# A two-helix minibinder against a Cytophagia DUF4296 protein

## The starting design and how it sits

The starting design is a 68-residue minibinder that lays two helices across a mostly helical surface of its target, a DUF4296 domain-containing protein from Cytophagia.

Target sequence: MIRRTLIYFSLFSLLLFGCQDEPEVPEGTVSEAKMAQILTDIHILEARVGRLGMTSLDSSTIVTEHMKLQIFKKYGVDSATYNKSYQFYSTNPVFLERIYNTVVKDLETRQKKKNYKGL

Starting binder sequence: MSKEERRRRYRESMAREFERIIRAMRRAMGRRGELPPERERRLRRIWPALVDVVERLVDLVDDEADGQ

Predicted starting complex, target first:
Amino acid sequence: MIRRTLIYFSLFSLLLFGCQDEPEVPEGTVSEAKMAQILTDIHILEARVGRLGMTSLDSSTIVTEHMKLQIFKKYGVDSATYNKSYQFYSTNPVFLERIYNTVVKDLETRQKKKNYKGL
Amino acid sequence: MSKEERRRRYRESMAREFERIIRAMRRAMGRRGELPPERERRLRRIWPALVDVVERLVDLVDDEADGQ
């Protein structure tokens, strides 16, 4: 009797895993790993542009948007596909959380590599 | 512009992006405009990651410029 109850509890637990709040990723969406790489490069670009101290918003925007197109070319992704993928991930926080945790790790790794090379 | 001012500007930029994410998610949830509690909890975990991104970016780009 107790063993049947444990079996039902185990089967019920498996059904609960199927109810996790993680929607199916649409076909053609940029993978989480590639999305993290793209976002890392975009954030570094934006930080570099910000450090230049450009006084014109129009000049800063033009440079940033042009450089983003180069990032998209690097990863073989067009801007429309990137934007659609970002919209999907940003409205589904389980994906966005994993992606940004990967971005943090990528930046951390770059900092550690720089420190080792400096020795 | 000082390192602290750049950090503040990047944090403000990330806060605006986070607000855009929240608004987009509320629209995606549709007619009620309410977030389920589990989605709200996950959103709260994303913000610390965004702050960590800001801190690491400032350090990384400043170190790059200094040649250190």

The structures and all effects on binding come from a structure prediction model and its assessment of the interface, not from measurement.

The binder's first helix runs from Arg6, beside target Arg51, to Met25, against target Thr91 and Pro93. The second helix travels back, setting Ile46, Leu50, Val53 and Leu57 along a strip of the target that includes Leu96, Tyr100 and Leu107. Near its end, binder Asp62 and Glu64 form salt bridges with target Arg51 and Arg48, respectively. Each round makes one or more replacements in the incumbent, the best design so far, and is judged against it.

## The second helix and its C-terminal end

Round 1 combines p.Leu50Glu with p.Asp63Tyr, and the pair is predicted to diminish binding. In the incumbent, binder Leu50 rests on target Tyr100 and binder Asp63 lies against target Lys114. The variant cannot be placed reliably, so its contacts are unknown. Putting a carboxylate against an aromatic surface could be costly, as could removing one beside a lysine, but the two effects cannot be separated.

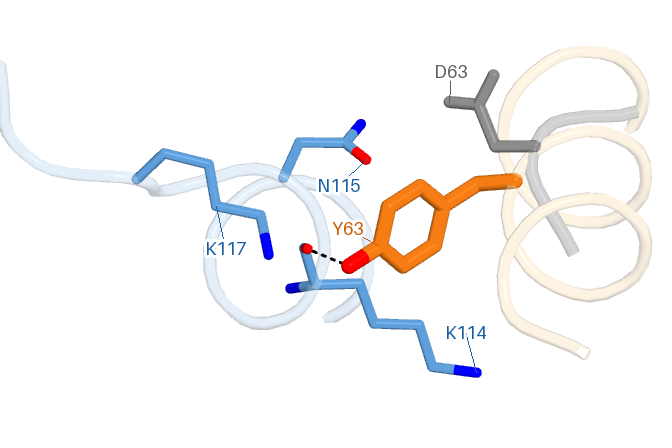
The p.Asp63Tyr site with target Lys114, Asn115 and Lys117, showing the old side chain in gray, the new in orange and target residues in blue. Each close-up shows one of several predicted models, with close polar atoms joined by dashes; the text goes by what most predictions agree on, which may be fewer bonds.

Round 2 makes p.Val58Gln, which is predicted to boost binding. Binder Val58 has no persistent partner, whereas the longer glutamine reaches target Ala47. The binder also resettles, and its distant Met25 picks up target Ser90 and Leu96. The benefit may therefore come from the overall fit as well as the local contact. Gln58 is carried forward.

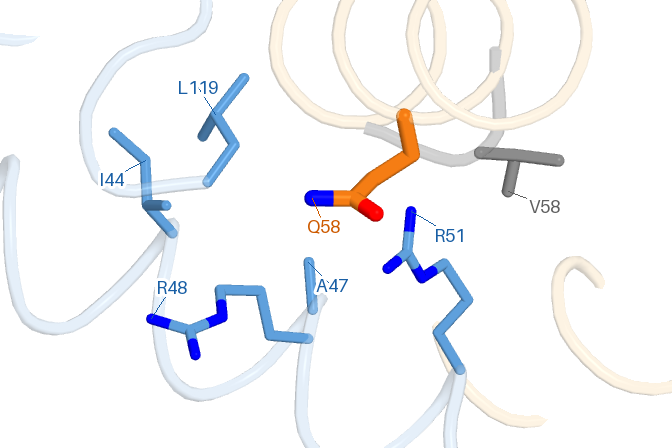
The p.Val58Gln site, with the old binder laid onto the new pose, near target Ile44, Ala47, Arg48 and Arg51.

## The first helix, from target Arg51 to Pro93

Round 3 tries p.Arg6Phe, and the variant is inferior by the score. Binder Arg6 lies along target Gly50 and Arg51, while the phenylalanine settles on target Ala47. The binder shifts, gaining hydrogen bonds from its Tyr10 to target His43 but drawing its Met25 away from target Ser90 and Leu96. Accommodating the ring at one end of the helix may cost packing at the other.

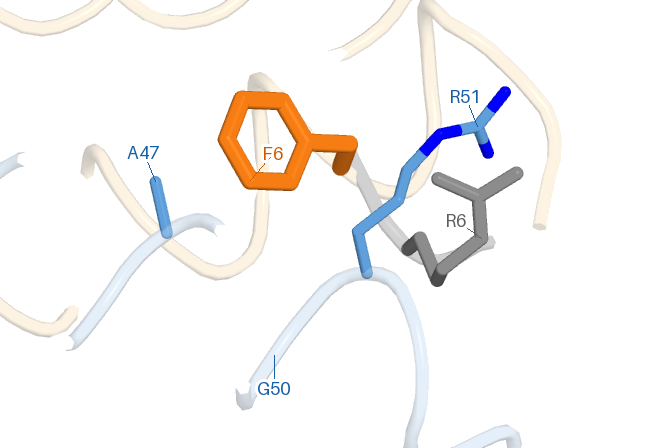
The p.Arg6Phe site with target Ala47, Gly50 and Arg51.

Round 4 pairs p.Arg6Lys with p.Met25Ile. The result is far less likely to bind, by the model. Lysine keeps the charge at binder position 6, while isoleucine puts a shorter, branched side chain where the flexible Met25 spans target Ser90, Thr91, Pro93 and Leu96. Both replacements look conservative, yet no dependable arrangement of the complex emerges, and neither can be blamed alone.

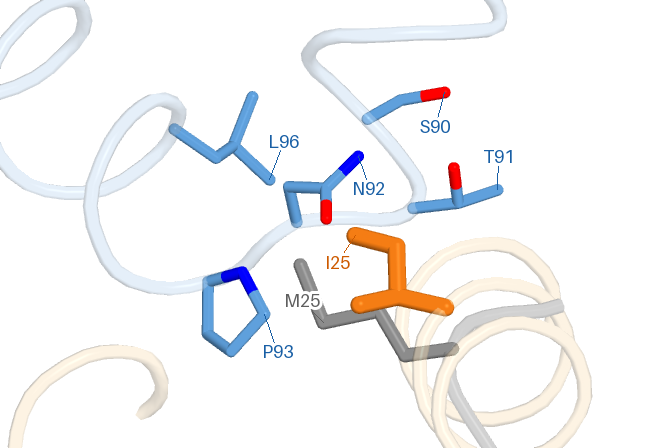
The p.Met25Ile site, with the variant laid onto the earlier pose, near target Ser90, Thr91, Pro93 and Leu96.

In round 5, p.Arg6Glu is predicted to be strongly deleterious. Binder Arg6 touches target Gly50 and Arg51, so a negative charge might seem the better partner. The model, however, finds no convincing placement for the variant, leaving no contacts to explain the loss. Simple charge matching is a poor guide at this position.

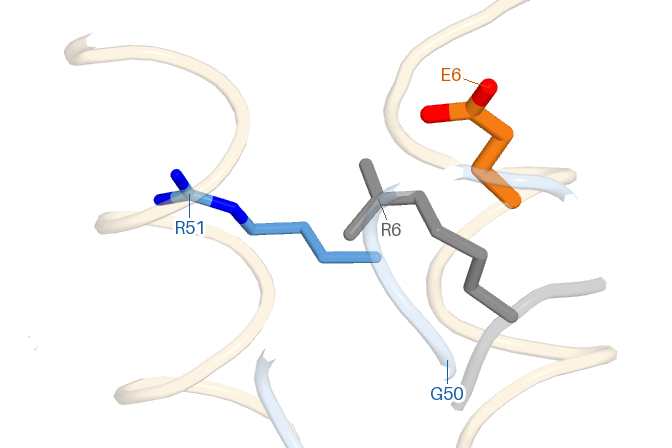
The p.Arg6Glu variant laid onto the earlier pose, with target Gly50 and Arg51.

Round 6 introduces p.Glu17Phe, which is predicted to diminish binding sharply. Binder Glu17 hydrogen-bonds to target Tyr86, although it sits near the like charge of target Glu46. Phenylalanine removes both the charge and the hydrogen bond, finds no lasting contact, and the binder moves. Any relief from repulsion is apparently outweighed by placing a bulky nonpolar ring at a polar site.

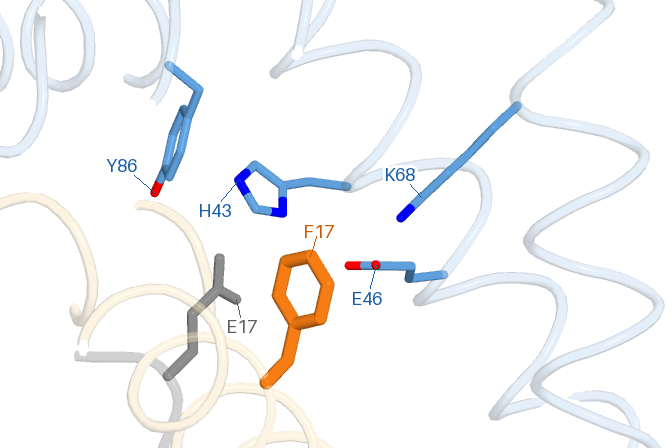
The p.Glu17Phe site with target His43, Glu46, Lys68 and Tyr86.

Round 7 brings p.Met25Ser and p.Trp47Tyr, a combination that is inferior by the score. Of the target residues that binder Met25 covers, the small serine retains only Pro93. On the second helix, binder Trp47 leans on target Tyr100, a contact the tyrosine does not sustain. Both replacements give up nonpolar packing, so either could account for the decline, despite new contacts elsewhere.

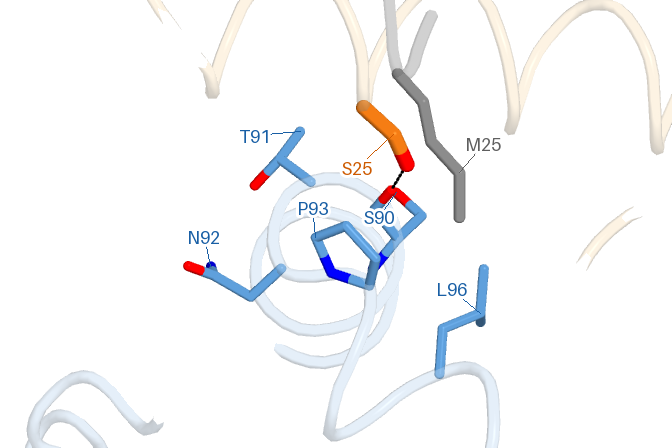
The p.Met25Ser site with target Ser90, Thr91, Pro93 and Leu96.

## The target's basic patch and the surface around Leu96

With p.Val61Glu, round 8 yields a design that is more likely to bind, by the model. Binder Val61, late in the second helix, sits against target Arg51, Tyr116 and Leu119. Glutamate trades that packing for a salt bridge with target Arg48, and binder Glu64 gains one with target Lys114. An acidic side chain plausibly suits this positively charged patch better than a hydrophobic one. Glu61 joins Gln58 in the incumbent.

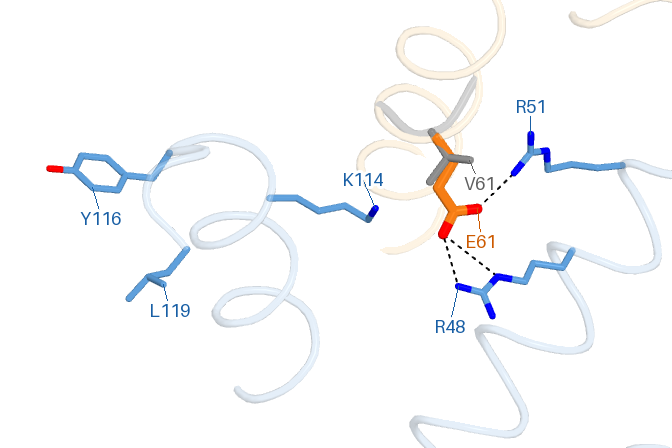
The p.Val61Glu site with target Arg48, Arg51, Lys114, Tyr116 and Leu119.

Round 9 tests p.Ile21Trp, which is far inferior by the score. Binder Ile21, on the first helix, only grazes target Tyr86, Ser90 and Leu96. Tryptophan hydrogen-bonds to target Tyr86 and presses against Leu96 and Tyr100 nearby. These richer contacts do not explain the loss, although the large indole may be hard to fit between the two proteins.

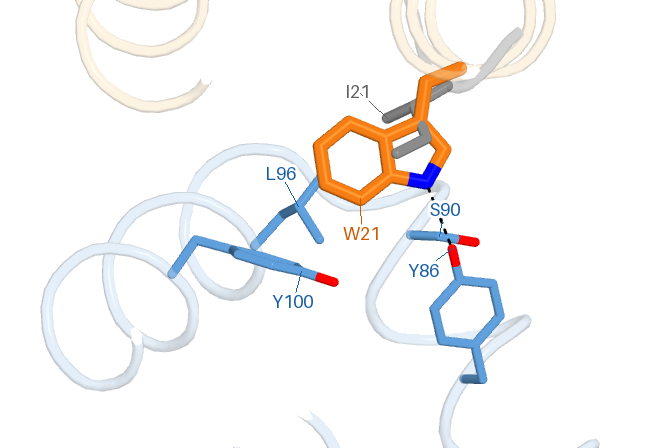
The p.Ile21Trp site with target Tyr86, Ser90, Leu96 and Tyr100.

Round 10 joins p.Arg6Ser to p.Ile21Leu, and together they are predicted to be neutral. Binder Ser6 only brushes target Gly50 and Arg51, giving up the arginine's closer contact, while binder Leu21 settles onto target Tyr86 and Leu96. A loss and a gain may cancel, or both replacements may matter little. Neither is kept.

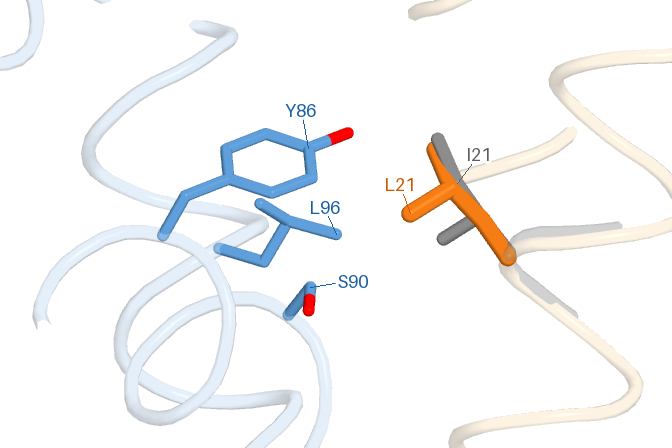
The p.Ile21Leu site with target Tyr86, Ser90 and Leu96.

In round 11, p.Ala24Thr leaves predicted binding about the same. Alanine and threonine at this binder position both make only glancing contact with target Thr91. The added hydroxyl and methyl groups seem to find room but no useful partner, and the incumbent stands.

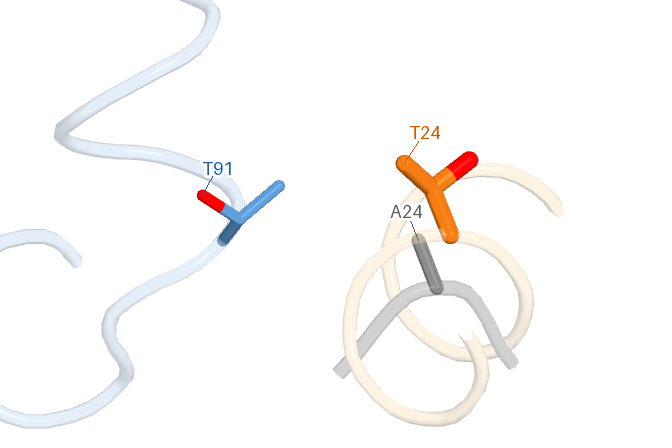
The p.Ala24Thr site with target Thr91.

Round 12 makes p.Ile46Leu, and the model rates the variant much less likely to bind. Binder Ile46, on the second helix, nestles against target Glu97, Tyr100 and Asn101. With leucine, the position of the binder becomes too uncertain to read contacts. The two side chains share size and hydrophobicity, which suggests that this site depends on shape, specifically isoleucine's branch next to the backbone.

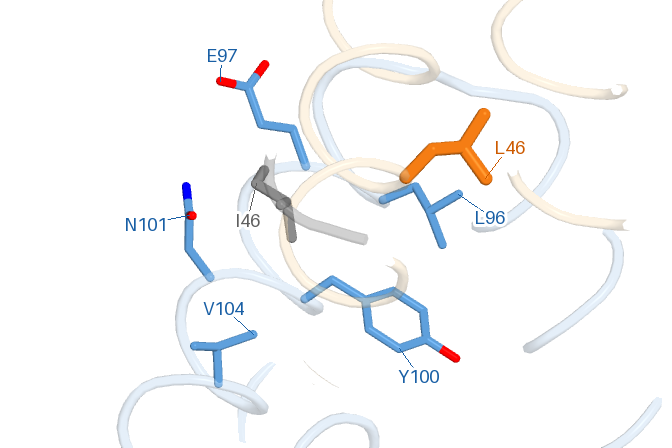
The p.Ile46Leu variant laid onto the earlier pose, with target Leu96, Glu97, Tyr100, Asn101 and Val104.

Round 13 tries p.Glu61Leu, which is predicted to be highly deleterious. Leucine lies against target Arg48 and Arg51 but cannot replace the salt bridge from binder Glu61 to target Arg48. Glutamate now outperforms both valine and leucine here, supporting the inference that its charge matters more than filling the space.

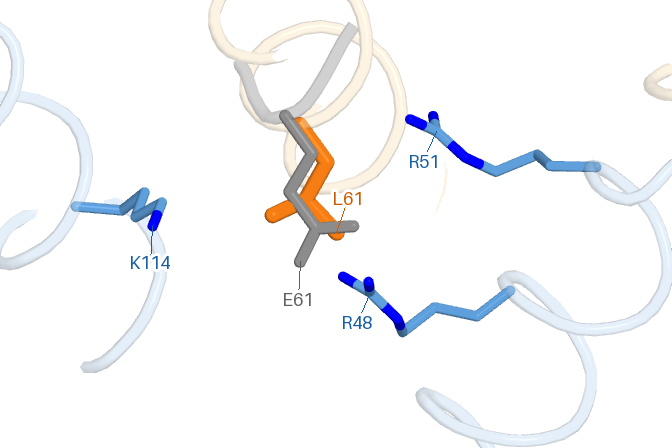
The p.Glu61Leu site with target Arg48, Arg51 and Lys114.

The replacement in round 14, p.Met25Asn, is predicted to diminish binding. Asparagine keeps the methionine's contacts with target Thr91 and Pro93 and adds a hydrogen bond to the backbone of target Ser90, but no longer reaches target Leu96. Binder Arg39 also loses its salt bridge to target Glu97. The new polar bond seems a poor exchange for methionine's long hydrophobic reach.

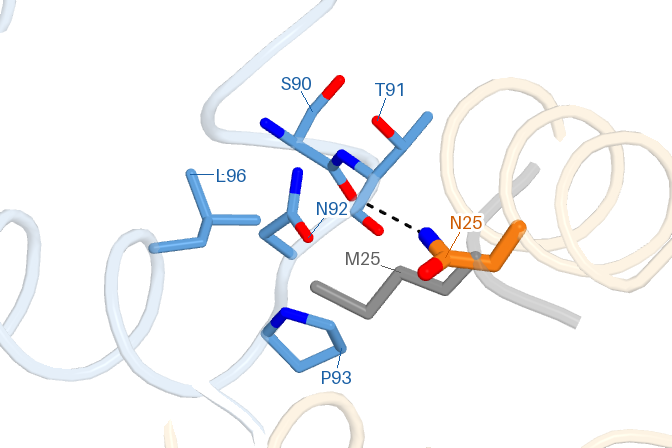
The p.Met25Asn site with target Ser90, Thr91, Pro93 and Leu96.

## Around target His43 and Glu46

Round 15 combines p.Glu17Gln and p.Glu55Asn, and the pair is predicted to be beneficial. In the incumbent, binder Glu17 remains near target Glu46 but no longer hydrogen-bonds to target Tyr86. Glutamine removes the like charge while keeping size and polarity, and lightly touches target His43 and Tyr86. Binder position 55 has no stable target contact before or after. Reduced repulsion is a plausible explanation, although neither replacement is tested alone. Both are carried forward.

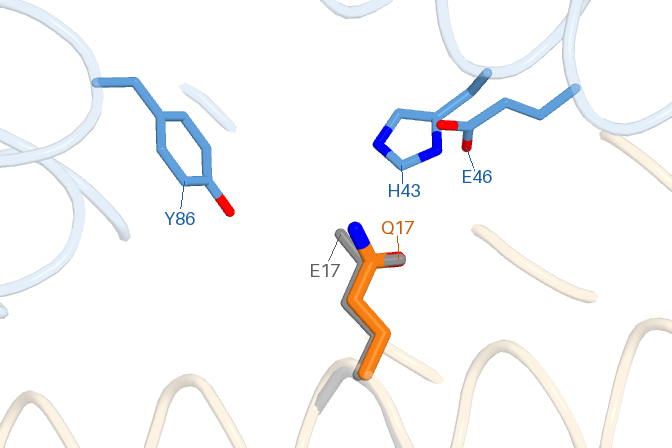
The p.Glu17Gln site with target His43, Glu46 and Tyr86.

Round 16 introduces p.Tyr10Phe, which is level with the incumbent by the score. The binder's ring stays on target Ala47 and now also meets target Glu46. The tyrosine hydroxyl thus appears dispensable in this design, but with no clear gain, Tyr10 stays.

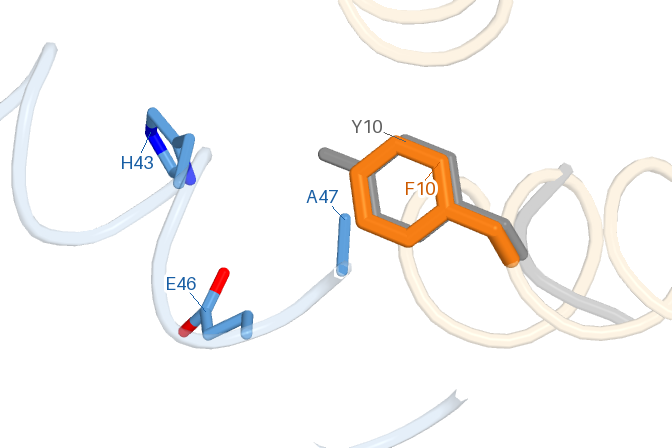
The p.Tyr10Phe site with target His43, Glu46 and Ala47.

## Along the target helix from Pro93 to Gln111

In round 17, p.Arg39Met is predicted to be neutral. Binder Arg39, early in the second helix, covers target Pro93 and Val94 and forms a salt bridge with target Glu97. Methionine touches the same residues without a charge, so a long side chain's packing may be enough here. The replacement is not adopted.

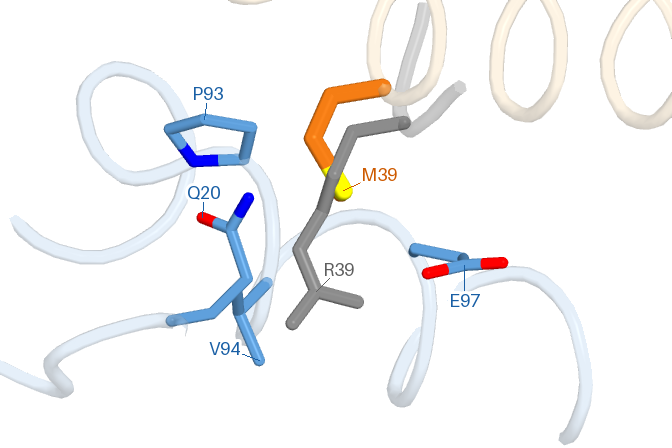
The p.Arg39Met site with target Gln20, Pro93, Val94 and Glu97.

Round 18 tests p.Val53Ile, and the variant is about as likely to bind as the incumbent, by the model. Either side chain rests on target Leu107 and Glu108. With isoleucine, binder Ile46 loses target Glu97 and Asn101, and binder Leu57 loses target Leu107. The extra carbon seems to rearrange the packing without improving it, and Val53 remains.

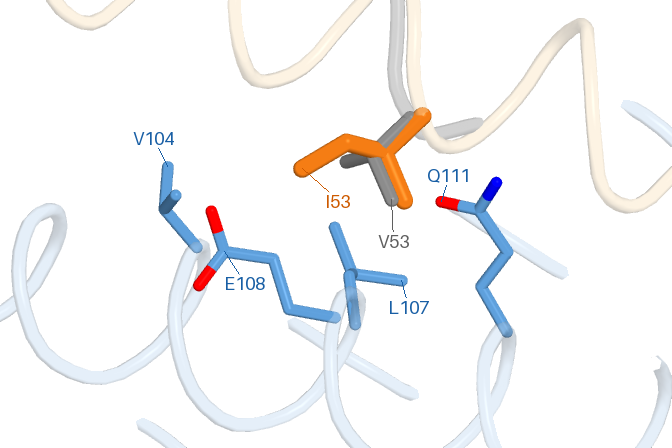
The p.Val53Ile site with target Val104, Leu107, Glu108 and Gln111.

## The whole interface

The best design is the incumbent from round 15, carrying p.Glu17Gln, p.Glu55Asn, p.Val58Gln and p.Val61Glu. It is far superior to the start by the score, and its interface is predicted with confidence.

Final binder sequence: MSKEERRRRYRESMARQFERIIRAMRRAMGRRGELPPERERRLRRIWPALVDVVNRLQDLEDDEADGQ

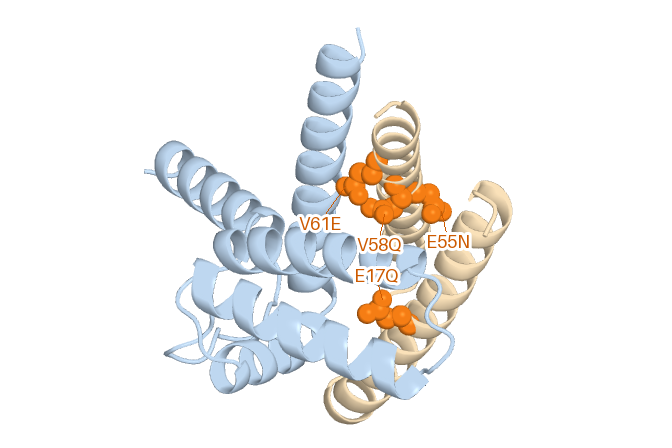
The final complex, with the target pale blue, the binder pale orange and side chains that differ from the start as orange spheres.

The predictions favor a hydrophobic center with a specific shape. Binder position 25 does best with a long, flexible methionine reaching target Thr91, Pro93 and Leu96, and position 46 with isoleucine against target Glu97, Tyr100 and Asn101. Binder Trp47 and Leu50 also meet target Tyr100 and seem worth keeping, though the evidence comes only from paired replacements.

At the basic patch, the model favors polar and acidic partners. Binder Gln58 hydrogen-bonds to target Arg51, while binder Glu61 forms salt bridges with target Arg48 and Arg51, flanked by the binder's Asp62 and Glu64. Near target Glu46, a neutral glutamine at binder position 17 is favored, at least alongside Asn55. Binder positions 10, 24, 39 and 53 tolerate the modest changes tried.

The predictions argue against large aromatics at binder positions 6, 17 and 21, glutamate at 6, short polar residues at 25, leucine at 46 and hydrophobic residues at 61. Against this target, neither an added contact nor a conservative replacement guarantees that predicted binding is preserved.